Nanobody mutations against an eRF1 domain-containing protein from the TACK group

Target sequence: MGAVKKLVLADTMLRETSDEKRLQIEALMKEVERKGGRIIVVSTGHEAGAKLLALGGVAALLRFAQR

Starting nanobody (VHH) sequence: QVQLVESGGGLVQAGGSLRLSCAVSGRTSSILAIGWFRQAPGKEREFVAGINWDVGSTYVADSAKGRFTISRDNAKNSVYLQMDSLKPEDTALYYCAALDLLSLLESGGDKGYAYWGQGTQVTVSS

Structure prediction before any mutation:
């Protein structure tokens, strides 16, 4: 499996969710980084971030080739 | 596991309204979002509207903006799509789907919406 993935996270998910869900999100972020992926935090003050938030605030992008 | 059942579809005249329901059951504590999608014959499935389960933030696709509203009932595990000013081009099979955090963790972030309903048909006559 290609190890390099991008995890895109709306910043609101780190501030306005329950403590339990925030810990789970942090665990996901750490797992992605341990596997060589990258974390991209986006602002919900822009349309793309607001759309991401409405879609759950978390998205994964697979890369088929490493950089 | 998460289970989704859509209801509320039917035949309606152009200009009319329908309210779709998405009943969510099973392990709901890890749900991040519910989305509505639709697929017309011969076309690709498209996003219609979404709502963040915890935060309640909503987004409606441009084709439905101003006409459709997504909402949830916190006392029930239900999400609704209120569809007003319906047009014949809104005719499609409508699905609700759930983005689940545990499914994302198990897939290492590889999956989008992991759970889907069977769909409810909306037909808008001219």
């Amino acid at each position: 499996m290609g190890a390099v993935k991008k995890l895109v996270l709306a910043d609101t998910m780190l501030r306005e969710t329950s403590d339990e869900k925030r810990l789970q999100i942090e665990a996901l972020m750490k797992e992605v980084e341990r596997k060589g992926g990258r974390i991209i935090v986006v602002s919900t003050g822009h349309e793309a971030g607001a759309k991401l938030l409405a879609l759950g605030g978390v998205a994964a992008l697979l890369r088929f080739a490493q950089r | 596991q998460v289970q989704l059942v859509e209801s509320g579809g039917g035949l309606v005249q152009a200009g009319g309204s329908l309210r779709l329901s998405c009943a969510v059951s099973g392990r709901t504590s890890s749900i991040l979002a519910i989305g509505w999608f639709r697929q017309a014959p011969g076309k690709e499935r498209e996003f219609v509207a979404g709502i963040n389960w915890d935060v309640g933030s909503t987004y409606v696709a441009d084709s439905a903006k101003g006409r459709f509203t997504i909402s949830r009932d916190n006392a029930k595990n239900s999400v609704y799509l209120q569809m007003d000013s319906l047009k014949p081009e809104d005719t499609a099979l409508y699905y609700c789907a759930a983005l689940d955090l545990l499914s994302l963790l198990e897939s290492g972030g590889d999956k989008g919406y992991a759970y889907w309903g069977q769909g409810t048909q909306v037909t808008v006559s001219s």

The site comprised the target stretch from A50 to L62, a helical face bearing E20, K21, Q24, I25 and L28, and nearby residues such as T12, E16 and T17. The binder's CDR1 lay near target K21, CDR2 along L53 and A54, and CDR3 against Q24, I25 and L28. Numbering is sequential along each chain, not by an antibody scheme. All structures and binding outcomes here were computed rather than measured. Each mutant was made from the best design so far, called the template.

The first mutant combined binder V55->S and G109->A. V55 had packed against target T12 and E16, while G109 only grazed L28 and A60. Applied to the template, the pair was predicted to disfavor binding strongly. No reliable pose emerged. Losing valine's nonpolar surface may have mattered, but the mutations were not separated.

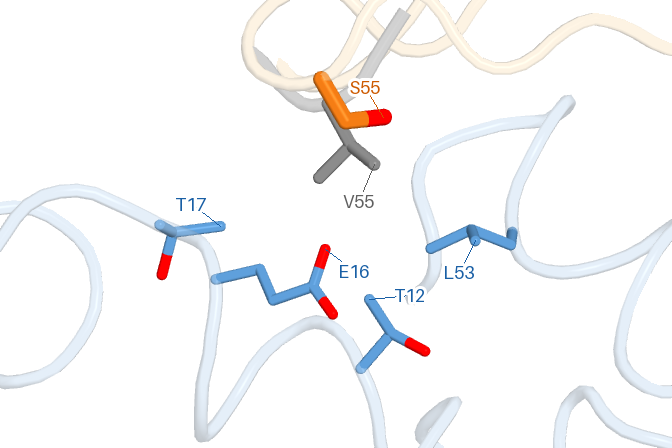
V55->S laid onto the earlier pose near target T12, E16, T17 and L53, with the old side chain gray, the new one orange and target residues blue. In every panel, a dashed line is a polar contact in that particular model; the text goes by what most predictions agree on, which may be fewer bonds.

Binder L105, which rested on target L28, was changed by L105->H. With this mutation, the modelled association seemed to deteriorate, and the binder could not be placed with confidence. A polar imidazole was probably a poor partner for the target's leucine.

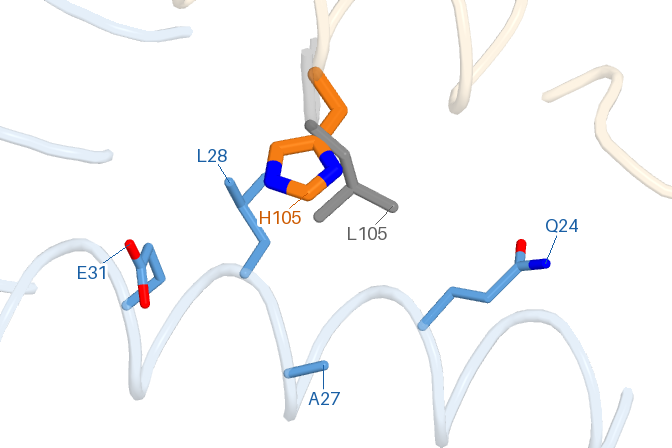
L105->H beside target Q24, A27, L28 and E31.

A33->L and V55->T altered binder residues that had touched target L55 and the T12/E16 patch, respectively. Predicted binding went down sharply, with no dependable pose. Leucine may have been too bulky, or threonine too polar.

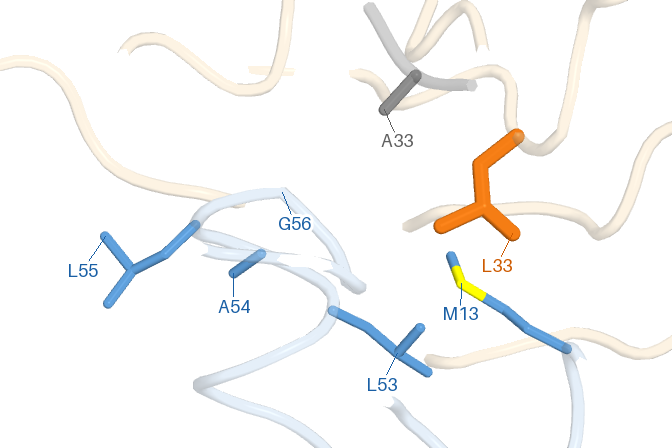
A33->L near target M13 and L53 to G56.

L99->K replaced a CDR3 leucine that only brushed target L55, G56 and V58. With it in place, the target was predicted to be engaged better than by the template. K99 hydrogen-bonded to the backbone of L55 and V58, and binder S29 gained a hydrogen bond to target E20. Lysine's long chain and terminal amine likely reached carbonyl oxygens that leucine could not satisfy. This mutant became the template.

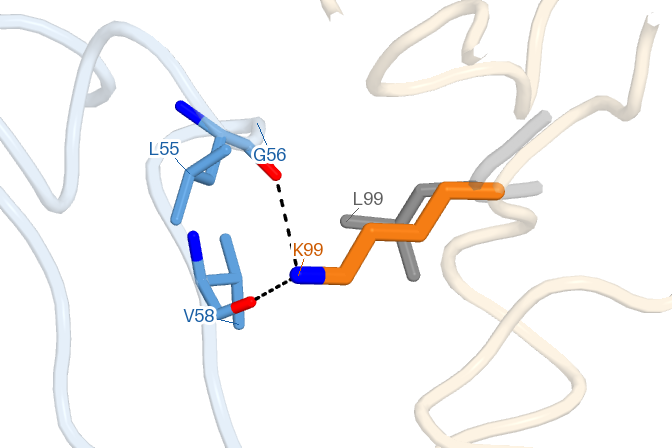
L99->K with target L55, G56 and V58.

Y59->F and L104->Y came next. Binder Y59 had lain against target K51 and L55, and L104 against V58. The pair was predicted to be binding-neutral. F59 kept the same partners, suggesting that the hydroxyl was dispensable. Y104 extended to target A59 and A60 and hydrogen-bonded to the A60 backbone, yet brought no net gain. The template was unchanged.

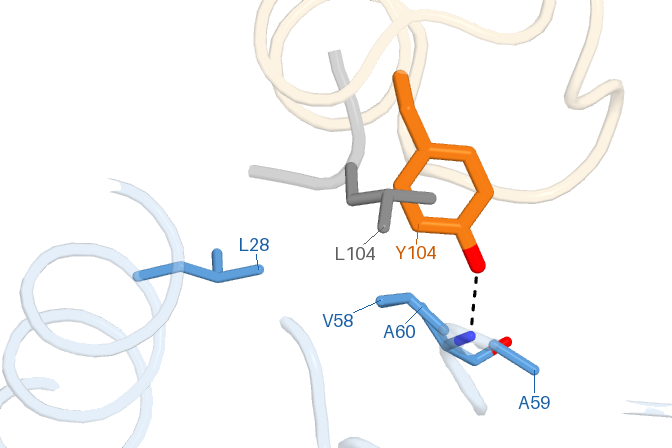
L104->Y with target L28, V58, A59 and A60.

L101->W enlarged a binder residue nestled among target Q24, I25, L28 and V58. The computed association seemed to weaken. W101 hydrogen-bonded to Q24 and still touched L28, but lost I25 and V58, and the bond from binder S29 to target E20 disappeared. The rigid indole probably fitted this surface less well than an aliphatic chain.

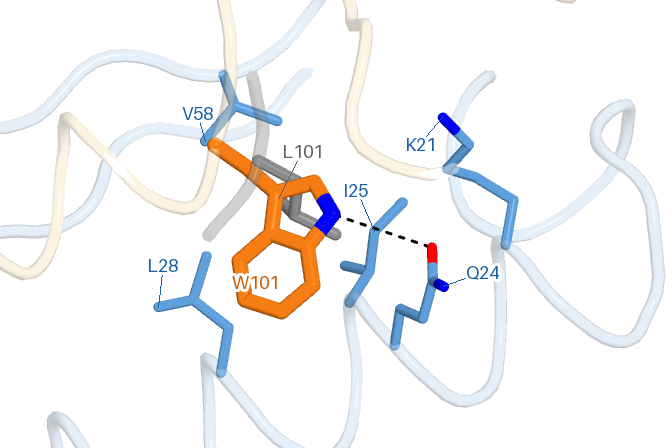
L101->W among target K21, Q24, I25, L28 and V58.

L104->P replaced the binder leucine that leaned on target V58. Predicted binding stayed put, and the template was kept. P104 made no lasting contact with the target, so the leucine's packing apparently contributed little.

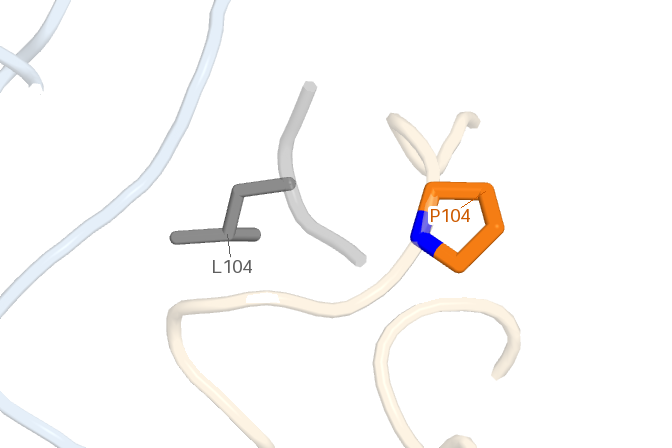
L104->P, with the old binder laid onto the new pose and no target residue close enough to draw.

S29->R was paired with V55->T. Binder S29 had hydrogen-bonded to target E20, and V55 now sat on T12 and L53. This mutant was predicted to engage the target worse than the template did. R29 touched E20 without the hydrogen bond, and T55 only skimmed E16 and L53. Either loss could have been responsible.

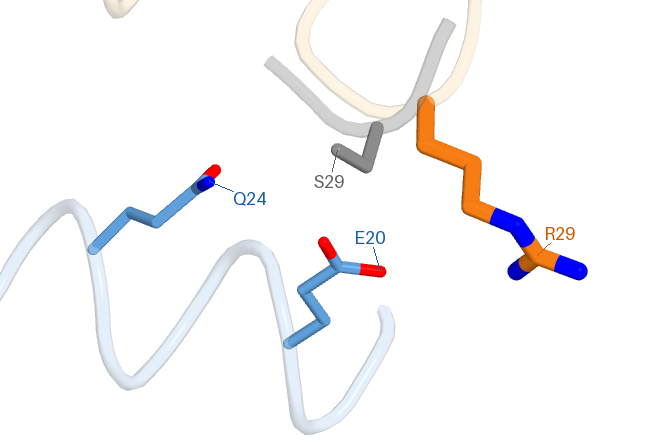
S29->R near target E20 and Q24.

S29->R, again replacing the serine bonded to target E20, was then combined with G109->P, at a binder position with no steady contact. The combination was binding-neutral in the prediction and was not adopted. R29 formed a salt bridge with E20 and a backbone hydrogen bond to target K21, while P109 stayed clear. Arginine could thus be tolerated, which cast suspicion on V55->T in the previous mutant.

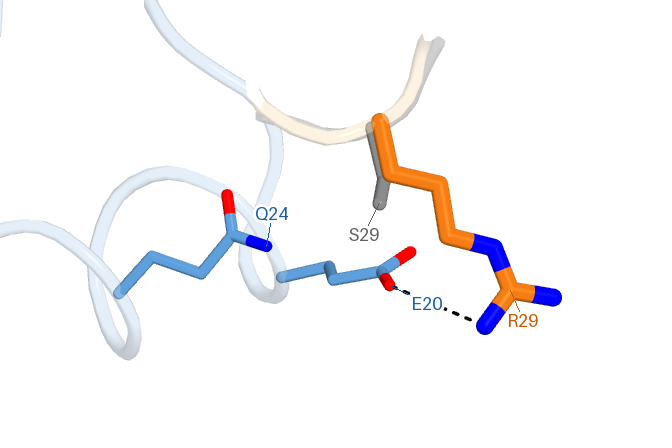
S29->R, from the mutant with G109->P, near target E20 and Q24.

N52->S and Y59->S shortened two binder side chains. N52 had packed on target L53 and hydrogen-bonded to its backbone, and Y59 had covered K51 and L55. The modelled association seemed to deteriorate greatly. S52 made only glancing contact with L53 and A54, as did S59 with A54 and L55. The serines were probably too short to maintain the hydrogen bond and the packing.

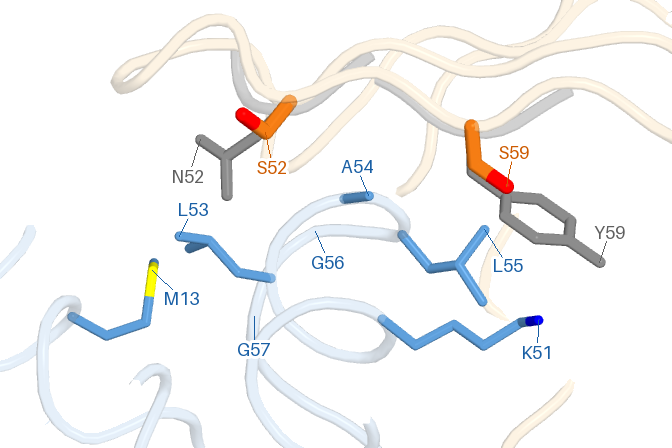
N52->S and Y59->S along target K51 and L53 to G57.

N52->A and D54->Q changed the binder asparagine bonded to target L53 and the aspartate that touched T17 and formed a salt bridge with K21. Expected binding fell steeply, and no trustworthy pose was found. Alanine cannot make the side-chain hydrogen bond and glutamine lacks the charge, so either might explain the result.

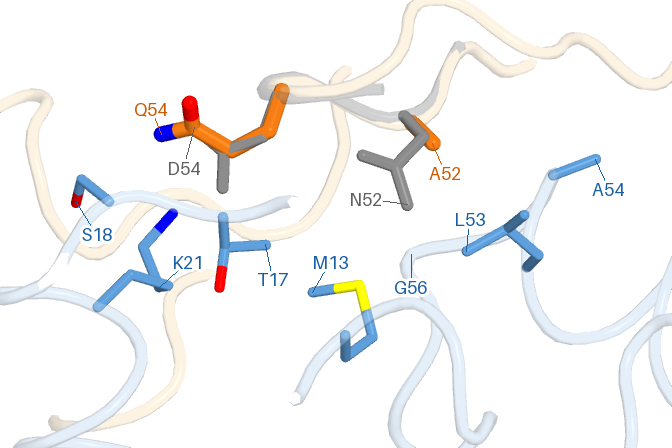
N52->A and D54->Q laid onto the earlier pose near target T17, K21, L53 and A54.

N52->Q lengthened that same partner of target L53, alongside T58->V at a binder residue that scarcely reached target A54. The target was predicted to be engaged far worse than by the template, again without a settled pose. Glutamine keeps the amide, but its extra methylene may have misplaced it. An effect of V58 in the binder could not be excluded.

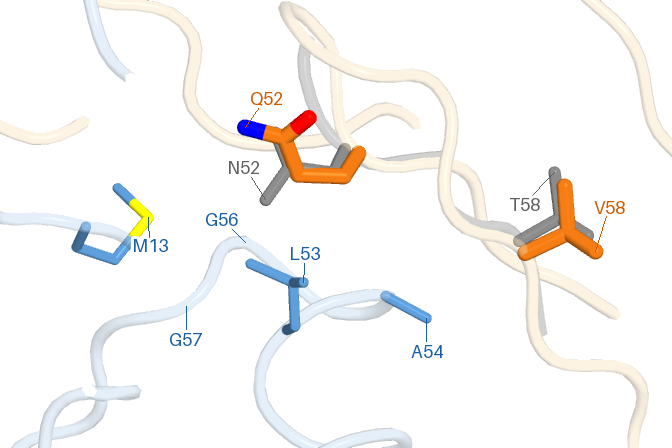
N52->Q and T58->V near target M13, L53, A54, G56 and G57.

I51->V and S57->A trimmed CDR2, where binder I51 had grazed target A54 and S57 had packed on L53 and A54. The pair was predicted to be binding-neutral, and the template stood. Both new residues kept those contacts, suggesting that position 57 did not need its hydroxyl.

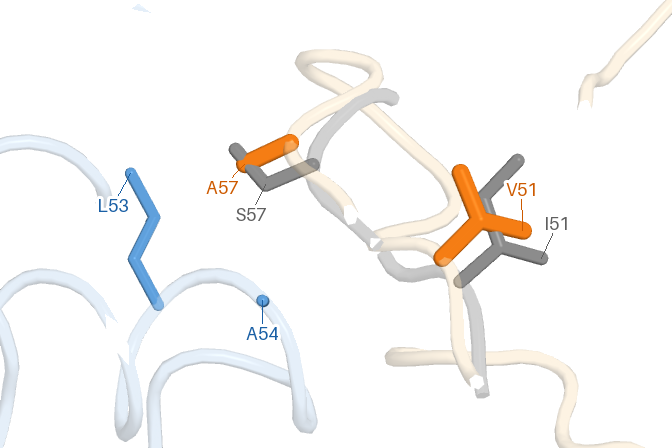
S57->A and I51->V beside target L53 and A54.

A33->T was combined with Y59->F. Binder A33 had lightly touched target L55 and G56, and Y59 had packed on K51 and L55. The computed association seemed to worsen markedly. T33 hydrogen-bonded to the backbone of L55 and G56, but F59 lost K51 and binder framework residue F47 lost L55. Since F59 had been tolerated earlier, T33 was the likelier cause, perhaps by crowding the target loop out of position.

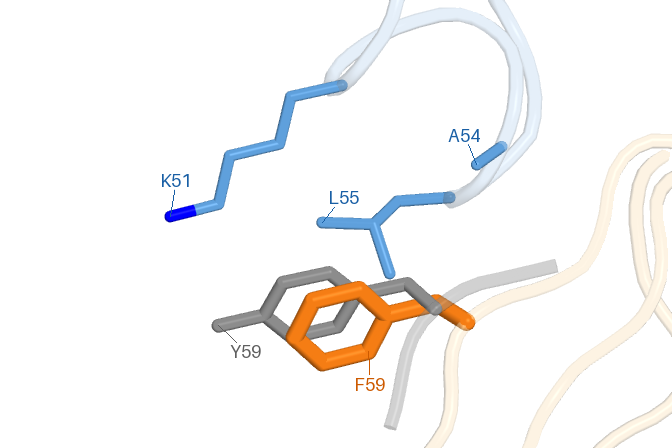
Y59->F with target K51, A54 and L55.

Y59->I and L104->V put branched aliphatic residues where the binder had met target K51 and L55, and V58, respectively. Predicted binding went up. I59 packed on A54 and L55, and V104 on V58 and A59. Compact nonpolar side chains may have suited these surfaces, although neither mutation was tested alone. Both were carried into the new template.

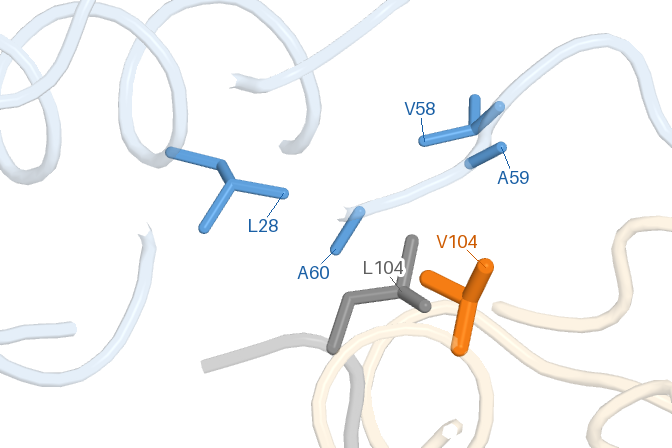
L104->V with target L28, V58, A59 and A60.

A33->L returned with W53->Y. Binder A33 had been in slight contact with target L55 and G56, and W53 with K21. The prediction had the target engaged far worse than by the template, with no credible pose. Every mutant that enlarged A33 had fared badly, which suggested limited room there, though each carried a second mutation.

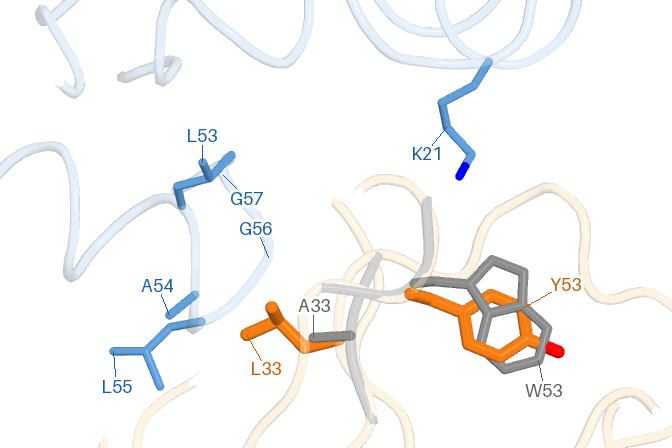
A33->L and W53->Y laid onto the earlier pose near target K21 and L53 to G57.

L32->A and G108->P changed a binder leucine lying on target G56 and V58 and a glycine at the edge of L62. Together they were predicted to be binding-neutral and were not retained. A32 kept only G56, while P108 packed on L62. Elsewhere, binder L101 picked up target V58 and binder V55 lost T12, among other shifts, so gains and losses may have cancelled.

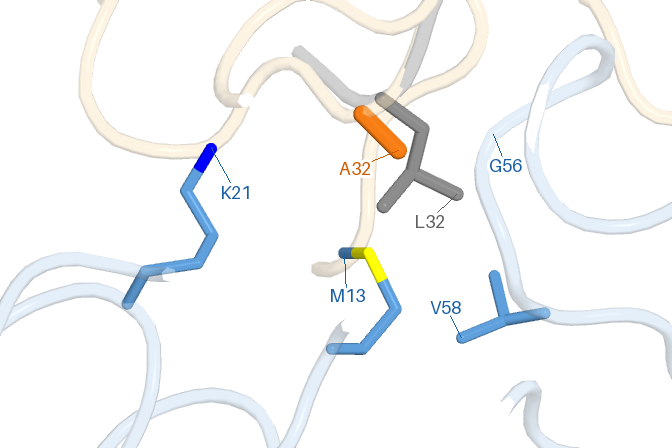
L32->A near target M13, K21, G56 and V58.

L101->M was paired with S103->F. In this template binder L101 packed only on target Q24, and S103 had no steady partner. The modelled association seemed to improve. M101 spanned K21, Q24, I25 and L28, while F103 made no stable contact. Binder S29 gained a backbone hydrogen bond to target K21, and L105 traded target M1 for V32. Flexible methionine plausibly followed the helix surface better, though F103 could have acted indirectly. This mutant became the template.

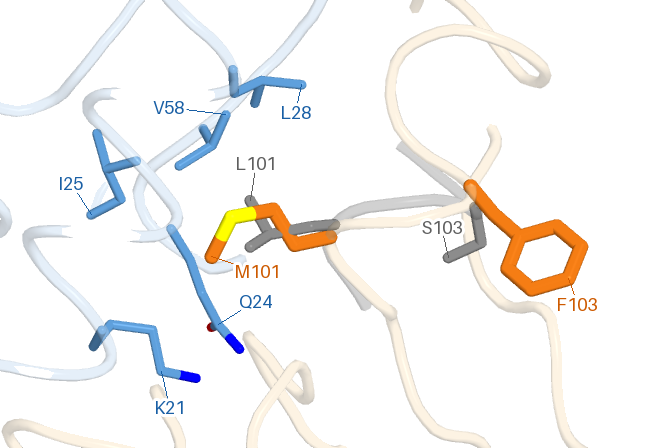
L101->M among target K21, Q24, I25, L28 and V58.

G50->S added a side chain where the binder had just grazed target A54. Computed binding held level, and the template was kept. S50 hydrogen-bonded to the A54 backbone and packed on L55. The contacts did not explain why this brought no gain.

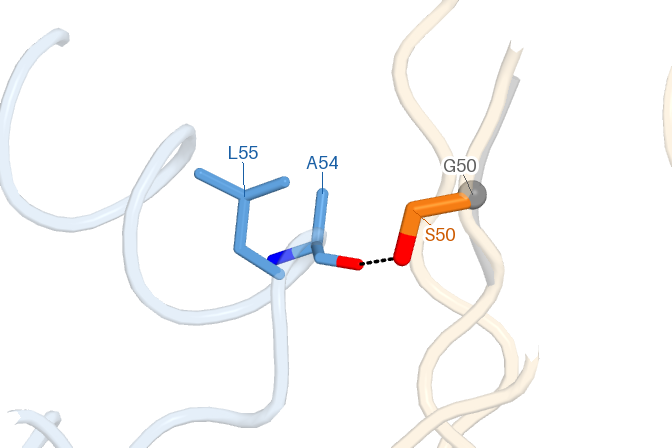
G50->S beside target A54 and L55.

The best design overall carried Y59->I, L99->K, L101->M, S103->F and L104->V. It had a confidently modelled interface and was predicted to bind far better than the starting nanobody.

Final sequence: QVQLVESGGGLVQAGGSLRLSCAVSGRTSSILAIGWFRQAPGKEREFVAGINWDVGSTIVADSAKGRFTISRDNAKNSVYLQMDSLKPEDTALYYCAAKDMLFVLESGGDKGYAYWGQGTQVTVSS

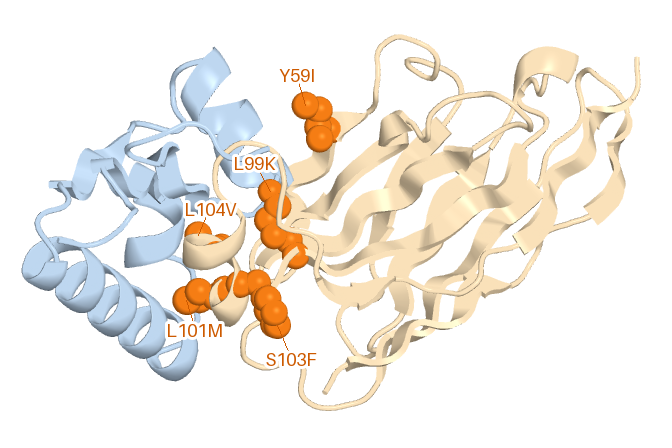
The whole final complex, with the target pale blue, the binder pale orange and side chains differing from the start as orange spheres.

The predictions favored a binder that satisfied the exposed backbone of target L53 to L55 while covering the nonpolar surfaces around it. Binder N52 supplied a short amide to the L53 backbone and K99 a long donor to the L55 backbone, while acidic D54 paired with target K21. The favored nonpolar residues were V55 near target T12 and L53, F47 and I59 on target L55, flexible M101 along the K21 to L28 helix, and L105 against L28 and V32. Binder positions 29, 50, 57 and 104 appeared more forgiving.

The predictions argued against tryptophan at binder position 101 and histidine at 105. On the less direct evidence of paired mutations, they also disfavored enlarging A33, replacing N52, removing the charge of D54, placing a polar residue at 55 and shrinking 59 to serine. An added hydrogen bond was not enough in itself, and mutants that gained one while giving up packing were predicted to bind worse.